# Designing a nanobody against a bacterial acyltransferase

The target is a bacterial acyltransferase sequence: MALLPLARLQCALAGVAWGKGWLFYGLPILQRHRASTMHFGAHLTLRSLAASNPLAPNHPVVLTTREAGAALSIGDHVGITGGAVVCAQRVSIGSRVMIGANSILCDTDFHPLDAAVRRERPLDAATAPVVIEDDVFIGMGCLILKGVTIGRGSVIGAGSVVTRDVPAGVIAAGSPARVIRAL

The starting binder is a nanobody (VHH): QVQLQESGGGLVQAGGSLRLSCTTSGLISSIDVLSWFRQAPGEEREFVGAIILSDGSTDYADSVKGRFTISRDNAKNTFYLQMNSLKTEDTAVYYCAAFDFDSRYYRPLRGYWGQGTQVTVSS

Modelled complex:
Amino acid sequence: MALLPLARLQCALAGVAWGKGWLFYGLPILQRHRASTMHFGAHLTLRSLAASNPLAPNHPVVLTTREAGAALSIGDHVGITGGAVVCAQRVSIGSRVMIGANSILCDTDFHPLDAAVRRERPLDAATAPVVIEDDVFIGMGCLILKGVTIGRGSVIGAGSVVTRDVPAGVIAAGSPARVIRAL
Amino acid sequence: QVQLQESGGGLVQAGGSLRLSCTTSGLISSIDVLSWFRQAPGEEREFVGAIILSDGSTDYADSVKGRFTISRDNAKNTFYLQMNSLKTEDTAVYYCAAFDFDSRYYRPLRGYWGQGTQVTVSS
């Protein structure tokens, strides 16, 4: 009851425009870089409380833009349970996307892969955009890594690690994820 | 430690105006947001509007935009809710509140509430 008014204030402080029909079960963690954008469509559902979903988030939903110029966009009718969306460059989530409990999308390596570079410049990480097209269903416990596009209507099986693009209209699963079949 | 006290509530006819005051005292320097909420009988407490203390920007619920204005007088430690073009659905107990948020994650650390003031809009 009291959390929805606090979510409105949280968004105002973070510079995130409040959208029509939003439902927050518990407060997310919002960390927006001052020179970045977060733009979310109507009917966003964020489940941050363990009691809000049978698969129970292991922590509040994390939505973060980490750098100047980063852009995080979410379309209409998206649901996210726990997990994180980490944006250093660009993460685009379309409409009617469901992101299962505790899944993580990140468009950055966080640190350089080369050990010598990492010692000198630990925050100089490679980034590449993540794109989740409309009507995608991402199962619980998935990792969606930098540079991945998941095509319209596809399903990602629970526990998958997606390191490459997934075409539209398929089921993909595994670590690394592979196309299992057409839908 | 912040104390808040609302005043200025009362009975007003539809189409009329009313100005609510919220006097703040205590350790106000840690507060990020001053806000107005309202609660009608049998309903959940709802957001009315807020002012961000660092830059003075305001935000309002859609139901009151264009009719309600928040302002403040730092010399008097008071902030206001000017309510114009009042409707019967604006009838509620109005609360002022103050919040301190984690600057990193924008989650509330502490919240302080006034006791409320009744506003009744008659047709």

Numbering runs sequentially along each chain, not by an antibody scheme. The target site has a helical part (P5, L6, R8, L9, Q10, A12, L13, A14) and a loop (L27, P28) leading into a strand (I29, L30, Q31). The binder meets the helical part with its framework and all three CDR loops, while CDR3 also reaches the loop and strand.

All structures and effects described here are computed, not measured. Each round makes two edits to the best design so far and is compared with it. The edits carry forward only if they improve on it.

## Round 1

V to I at position 33, with D to Q at position 59, is expected to weaken the complex greatly. Binder V33, in CDR1, rests against target L9 and L13, and binder D59, in CDR2, forms a salt bridge with target R8. The variant has no reliable pose, perhaps through added bulk, lost charge or both.

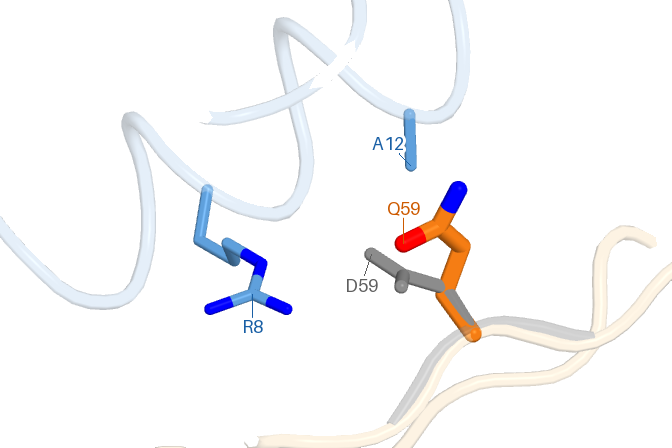
D to Q at position 59, overlaid on the earlier pose near target R8 and A12, with the old side chain gray, the new one orange and target residues blue. The close-ups each come from a single predicted structure, whose polar contacts are dashed; the text goes by what most predictions agree on, which may be fewer bonds.

## Round 2

The variant with V to W at position 33 and Y to T at position 105 is predicted to have far lower affinity. Binder Y105, in CDR3, lies against target I29 and makes a backbone-to-backbone hydrogen bond with target L30. Threonine offers less surface there, while tryptophan may overfill position 33. No dependable pose emerges.

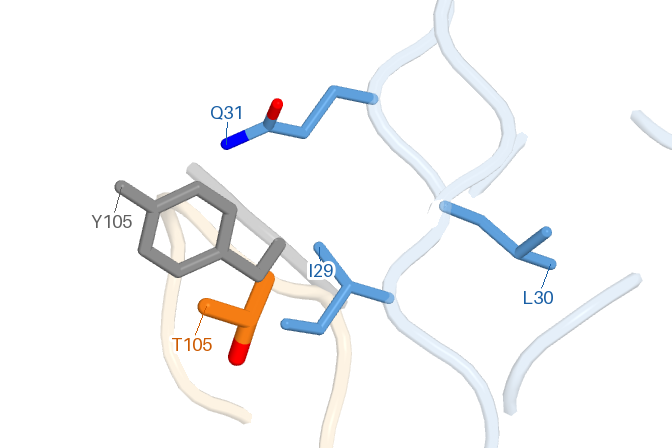
Y to T at position 105, with target I29, L30 and Q31.

## Round 3

Modelling I to L at position 31 and Y to L at position 106 suggests better binding. Binder position 31 has no stable target contact either way. Like the tyrosine, binder L106 covers target L13 and A14 and hydrogen-bonds through its backbone to target Q10, so the ring appears dispensable.

Nearby, binder R104 gains a backbone hydrogen bond to target Q31, while binder R107 loses its bond to the backbone of target P28. Both edits carry forward, though neither can be credited alone.

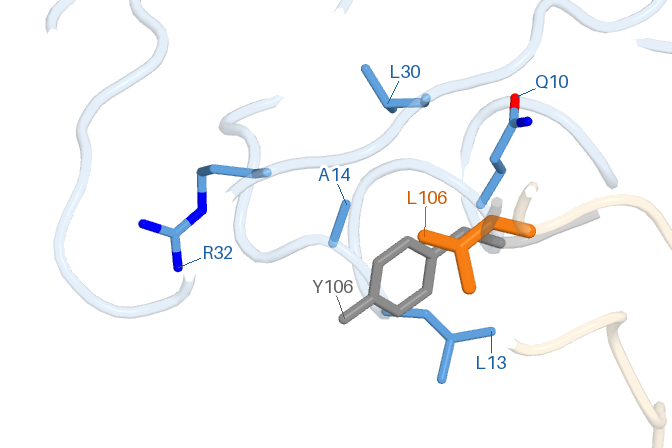
Y to L at position 106, with target Q10, L13, A14 and L30.

## Round 4

In silico, F to W at position 101 and R to K at position 107 should lower affinity sharply. Binder F101, in CDR3, sits against target L9, Q10 and L13, and binder R107 touches target L27 and hydrogen-bonds to its backbone. The model cannot place this variant with confidence; the larger ring may not fit.

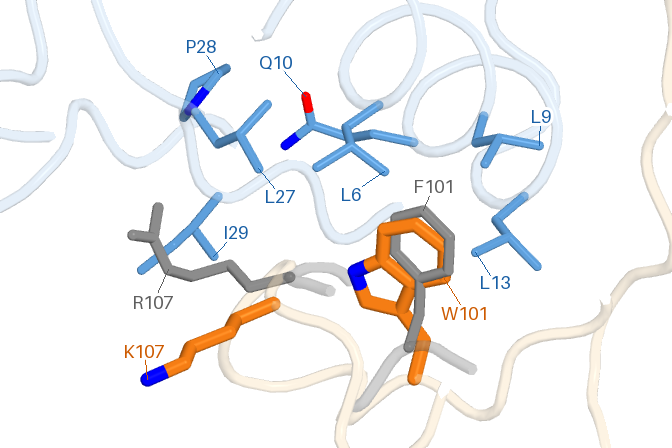
F to W at position 101 and R to K at position 107, with target L9, Q10, L13 and L27.

## Round 5

Introducing I to G at position 52 and F to Y at position 101 greatly lowers predicted affinity. Binder I52, in CDR2, contacts target L13. Glycine removes that side chain, and tyrosine adds a hydroxyl beside a largely nonpolar patch. Either could explain why no reliable pose remains.

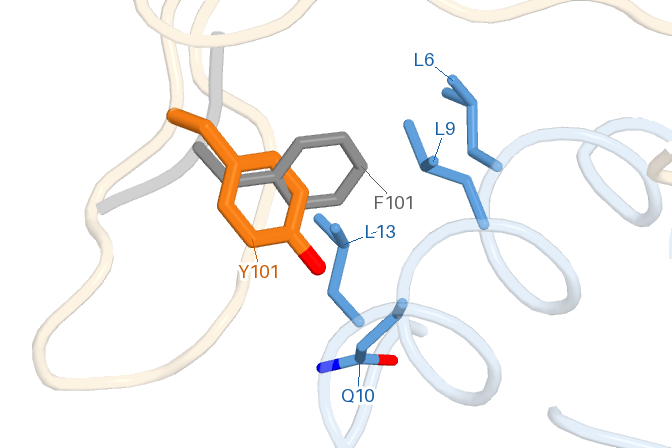
F to Y at position 101, with target L6, L9, Q10 and L13.

## Round 6

I to V at position 52, with Y to F at position 105, is expected to leave the complex much weaker. The binder loses only a methylene beside target L13 and a hydroxyl from the ring on target I29, yet its pose becomes uncertain. The old contacts do not explain so large an effect.

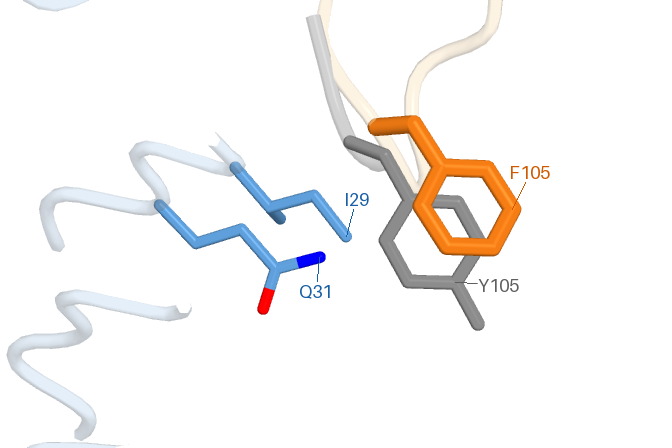
Y to F at position 105, with target I29 and Q31.

## Round 7

The variant with D to R at position 59 and F to G at position 101 is predicted to bind far more weakly. It puts a positive charge where an acid paired with target R8, and removes the ring covering target L9 and L13. Both plausibly hurt, and no convincing pose appears.

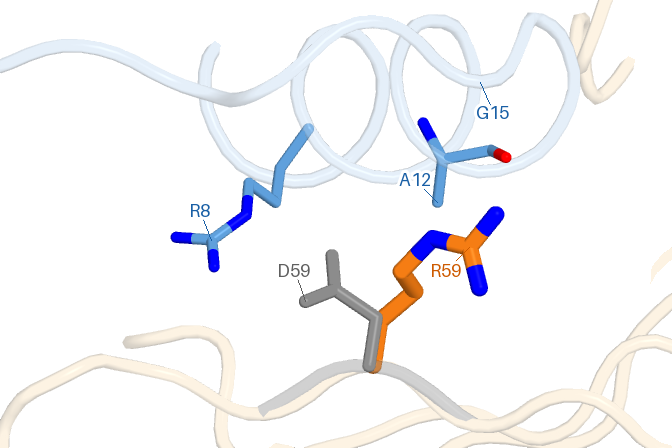
D to R at position 59, overlaid on the earlier pose near target R8, A12 and G15.

## Round 8

Modelling F to Q at position 101 and Y to L at position 105 suggests much poorer binding. Glutamine is probably a poor partner for the target's helical leucines, and the binder also loses its ring on target I29. With no trustworthy pose, the new contacts are unknown.

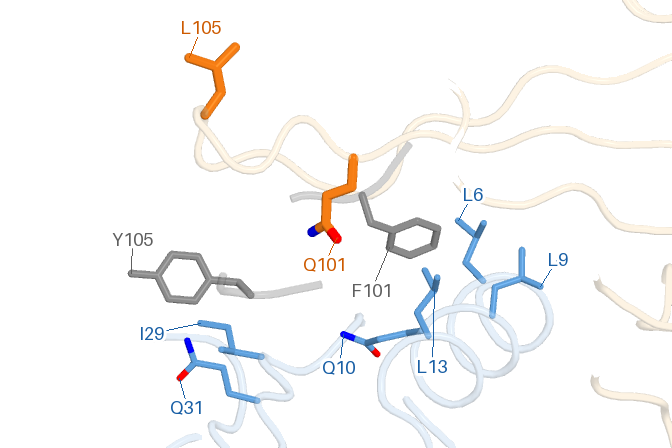
F to Q at position 101 and Y to L at position 105, overlaid on the earlier pose near target L9, L13 and I29.

## Round 9

In silico, D to W at position 59 and R to Q at position 104 should reduce affinity steeply. The pose is again unreliable. Tryptophan cannot form the salt bridge with target R8, whereas binder position 104 bonds to target Q31 through its backbone, which glutamine also has. Position 59 seems the likelier cause.

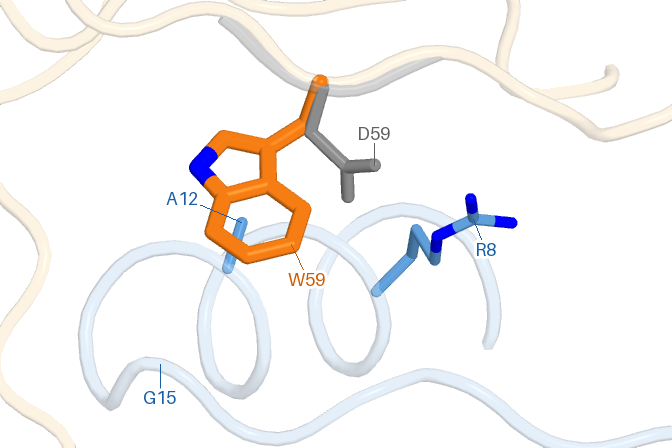
D to W at position 59, overlaid on the earlier pose near target R8, A12 and G15.

## Round 10

Introducing R to Q at position 104 and Y to N at position 105 raises predicted affinity. Binder Q104 loses the backbone bond to target Q31 and only grazes target L30 and Q31. Binder N105 keeps the tyrosine's contacts with target I29 and L30, and adds a hydrogen bond to target Q31.

A small amide may suit this polar neighbor. Since Q104 is tolerated here, round 9's loss also points more toward position 59. Both edits carry forward.

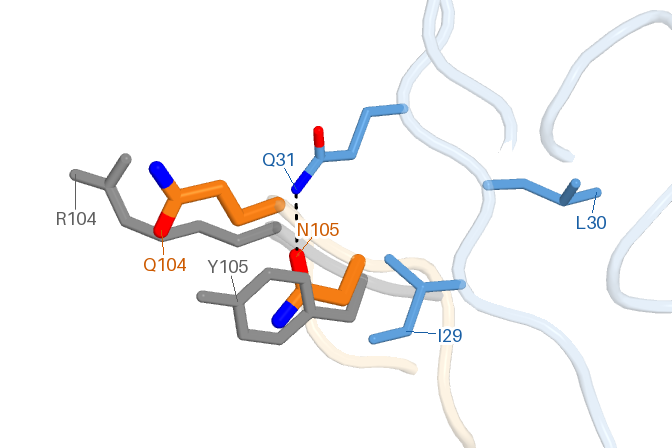
R to Q at position 104 and Y to N at position 105, with target I29, L30 and Q31.

## Round 11

F to W at position 101, with L to I at position 106, is expected to weaken the complex severely. Both positions touch target L13, where a larger ring or a branch nearer the backbone could disturb the fit. As with W101 in round 4, the binder finds no reliable pose.

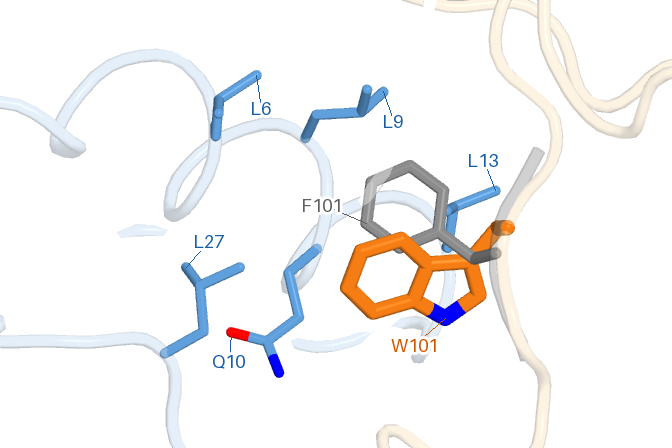
F to W at position 101, with target L6, L9, Q10 and L13.

## Round 12

The variant with S to L at position 35 and D to E at position 59 is predicted to have much lower affinity. Binder S35 touches target L9, and leucine may crowd it. Glutamate keeps the charge but could misalign the salt bridge to target R8. No dependable pose is available to separate these explanations.

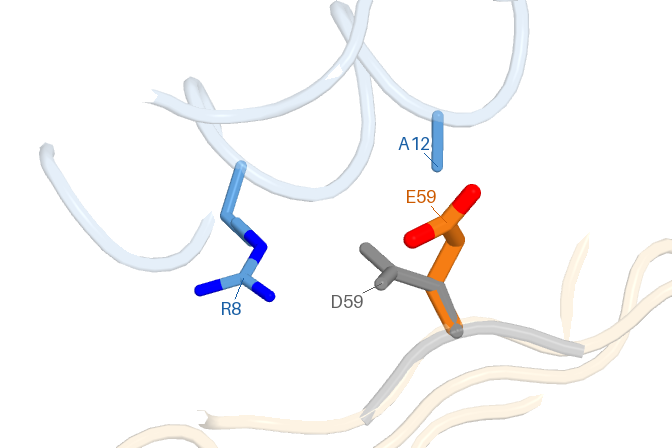
D to E at position 59, overlaid on the earlier pose near target R8 and A12.

## Round 13

Modelling N to D at position 105 and R to T at position 107 suggests far poorer binding. Binder D105 retains the contacts with target I29 and L30 but loses the bond to target Q31, perhaps because a carboxylate cannot donate hydrogen bonds. Binder T107 gives up arginine's hydrogen bond to target L27 and its packing on L27 and I29, only brushing target Q10 and I29.

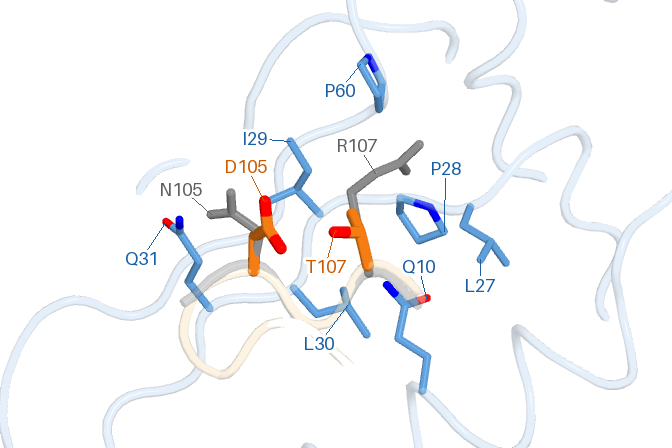
N to D at position 105 and R to T at position 107, with target L27, I29, L30 and Q31.

## Round 14

In silico, L to F at position 53 and R to L at position 107 should raise affinity. Binder position 53 has no stable target contact before or after. Binder L107 also gives up arginine's hydrogen bond, and lightly touches target Q10, L27, P28 and I29.

That bond is therefore probably dispensable. Leucine may suit this mostly nonpolar surface, but the contacts do not explain the gain. Both edits carry forward.

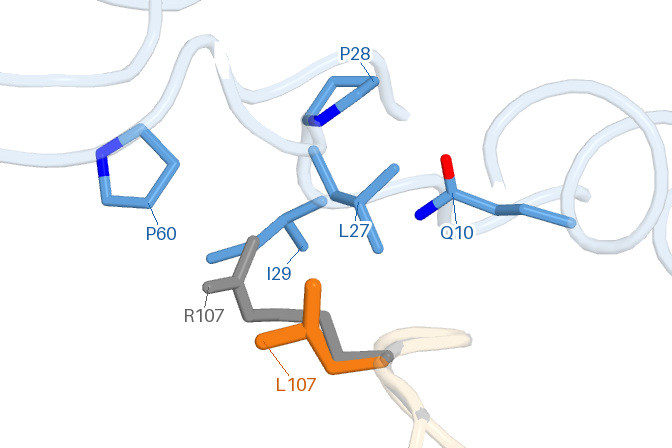
R to L at position 107, with target Q10, L27, P28 and I29.

## Round 15

Introducing D to N at position 55 and D to E at position 100 raises predicted affinity. Neither binder position holds a steady contact with the target before or after, so any benefit is presumably indirect, through loop shape or charge. Both edits carry forward.

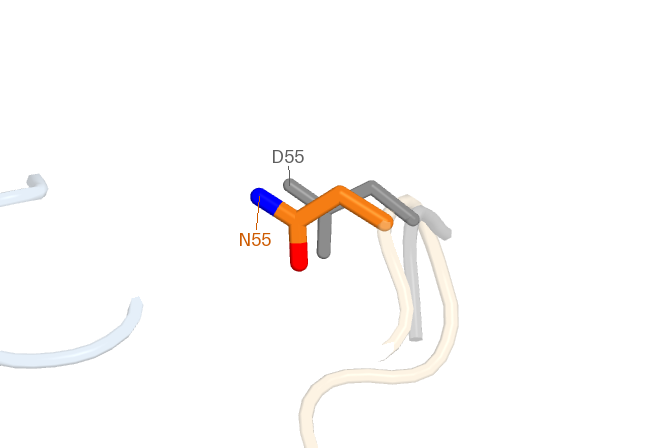
D to N at position 55, with no target residue close enough to draw.

## Round 16

D to E at position 32, with V to L at position 33, is expected to weaken the complex. Binder position 32 still touches target L13, and position 33 still touches target L9 and L13. With the partners unchanged, the longer side chains may simply fit less well.

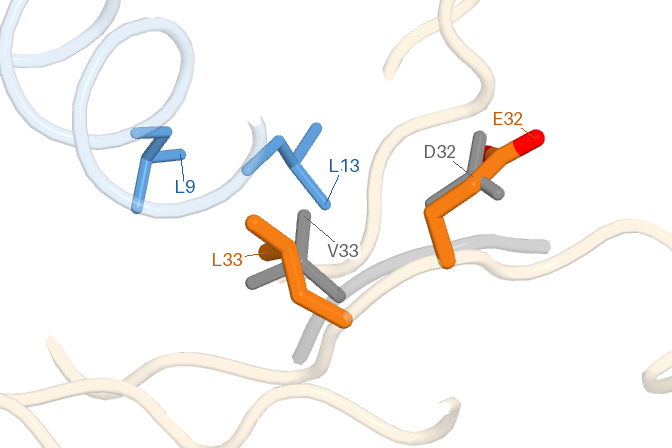
D to E at position 32 and V to L at position 33, with target L9 and L13.

## Round 17

The variant with D to K at position 32 and V to M at position 33 is predicted to bind far more weakly. Both residues keep their target partners, and binder L107 even gains packing on target L27. The contacts do not explain the loss, though reversed charge or extra length might.

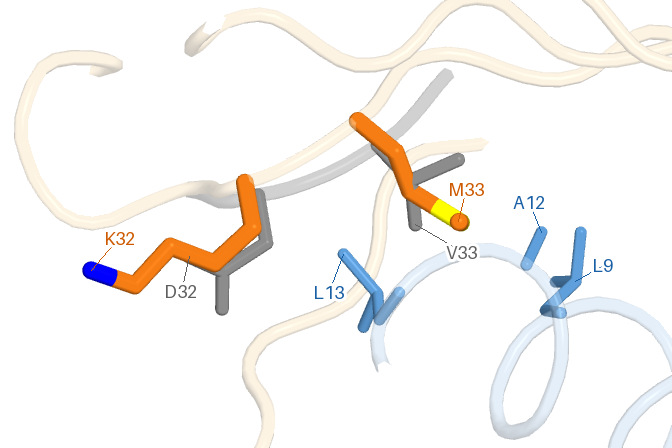
D to K at position 32 and V to M at position 33, with target L9, A12 and L13.

## Round 18

Modelling D to E at position 32 and L to V at position 106 suggests much poorer binding. Binder L106 spans target L13, A14 and L30, and valine may be too short for this. The pose becomes unreliable, whereas it survives with E32 in round 16, which casts more suspicion on valine.

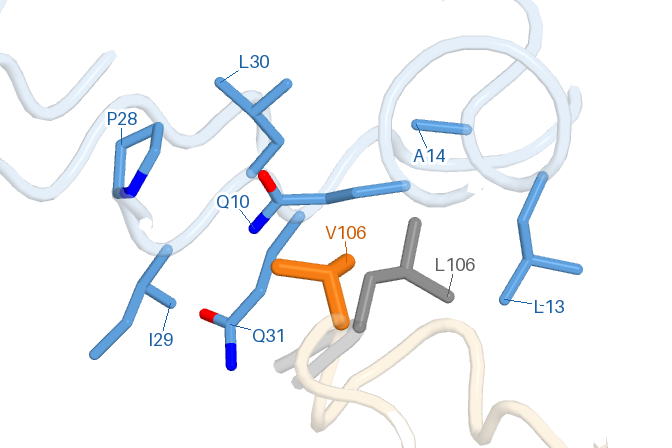
L to V at position 106, with target Q10, L13, A14 and L30.

## What this target wants

The best design overall comes from round 15: QVQLQESGGGLVQAGGSLRLSCTTSGLISSLDVLSWFRQAPGEEREFVGAIIFSNGSTDYADSVKGRFTISRDNAKNTFYLQMNSLKTEDTAVYYCAAFEFDSQNLLPLRGYWGQGTQVTVSS

It combines the edits of rounds 3, 10, 14 and 15. Its modelled interface is confident, and its predicted binding is far better than the starting binder's.

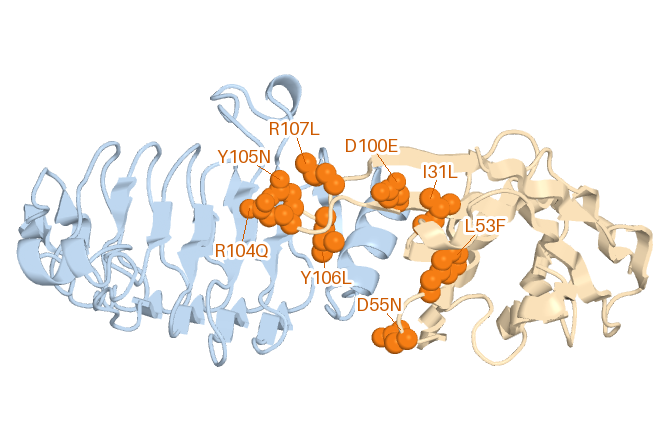
The final complex, with the target pale blue, the binder pale orange and side chains that differ from the start as orange spheres.

Because all edits come in pairs, single-position preferences are inferences. Around target L9 and L13, the predictions favor a close, mostly nonpolar fit from binder V33, I52 and F101, with small D32 and S35 alongside. Binder F37, F47 and F99 also cover the helical surface but are untested. Target R8 appears to want binder D59, since every variant replacing it fares far worse, even with glutamate.

Along the target's loop and strand, the predictions favor an amide at binder position 105, hydrogen-bonding to target Q31 while its backbone pairs with target L30. They favor leucine at 106, bridging helix and strand, and leucine at 107, which rests on target I29 in the final model. Binder P108 covers target L27.

The changes to avoid, on these predictions, are added bulk at binder positions 32, 33 and 35, shortening at 52, replacement of D59 or F101, an acid at 105, and isoleucine or valine at 106.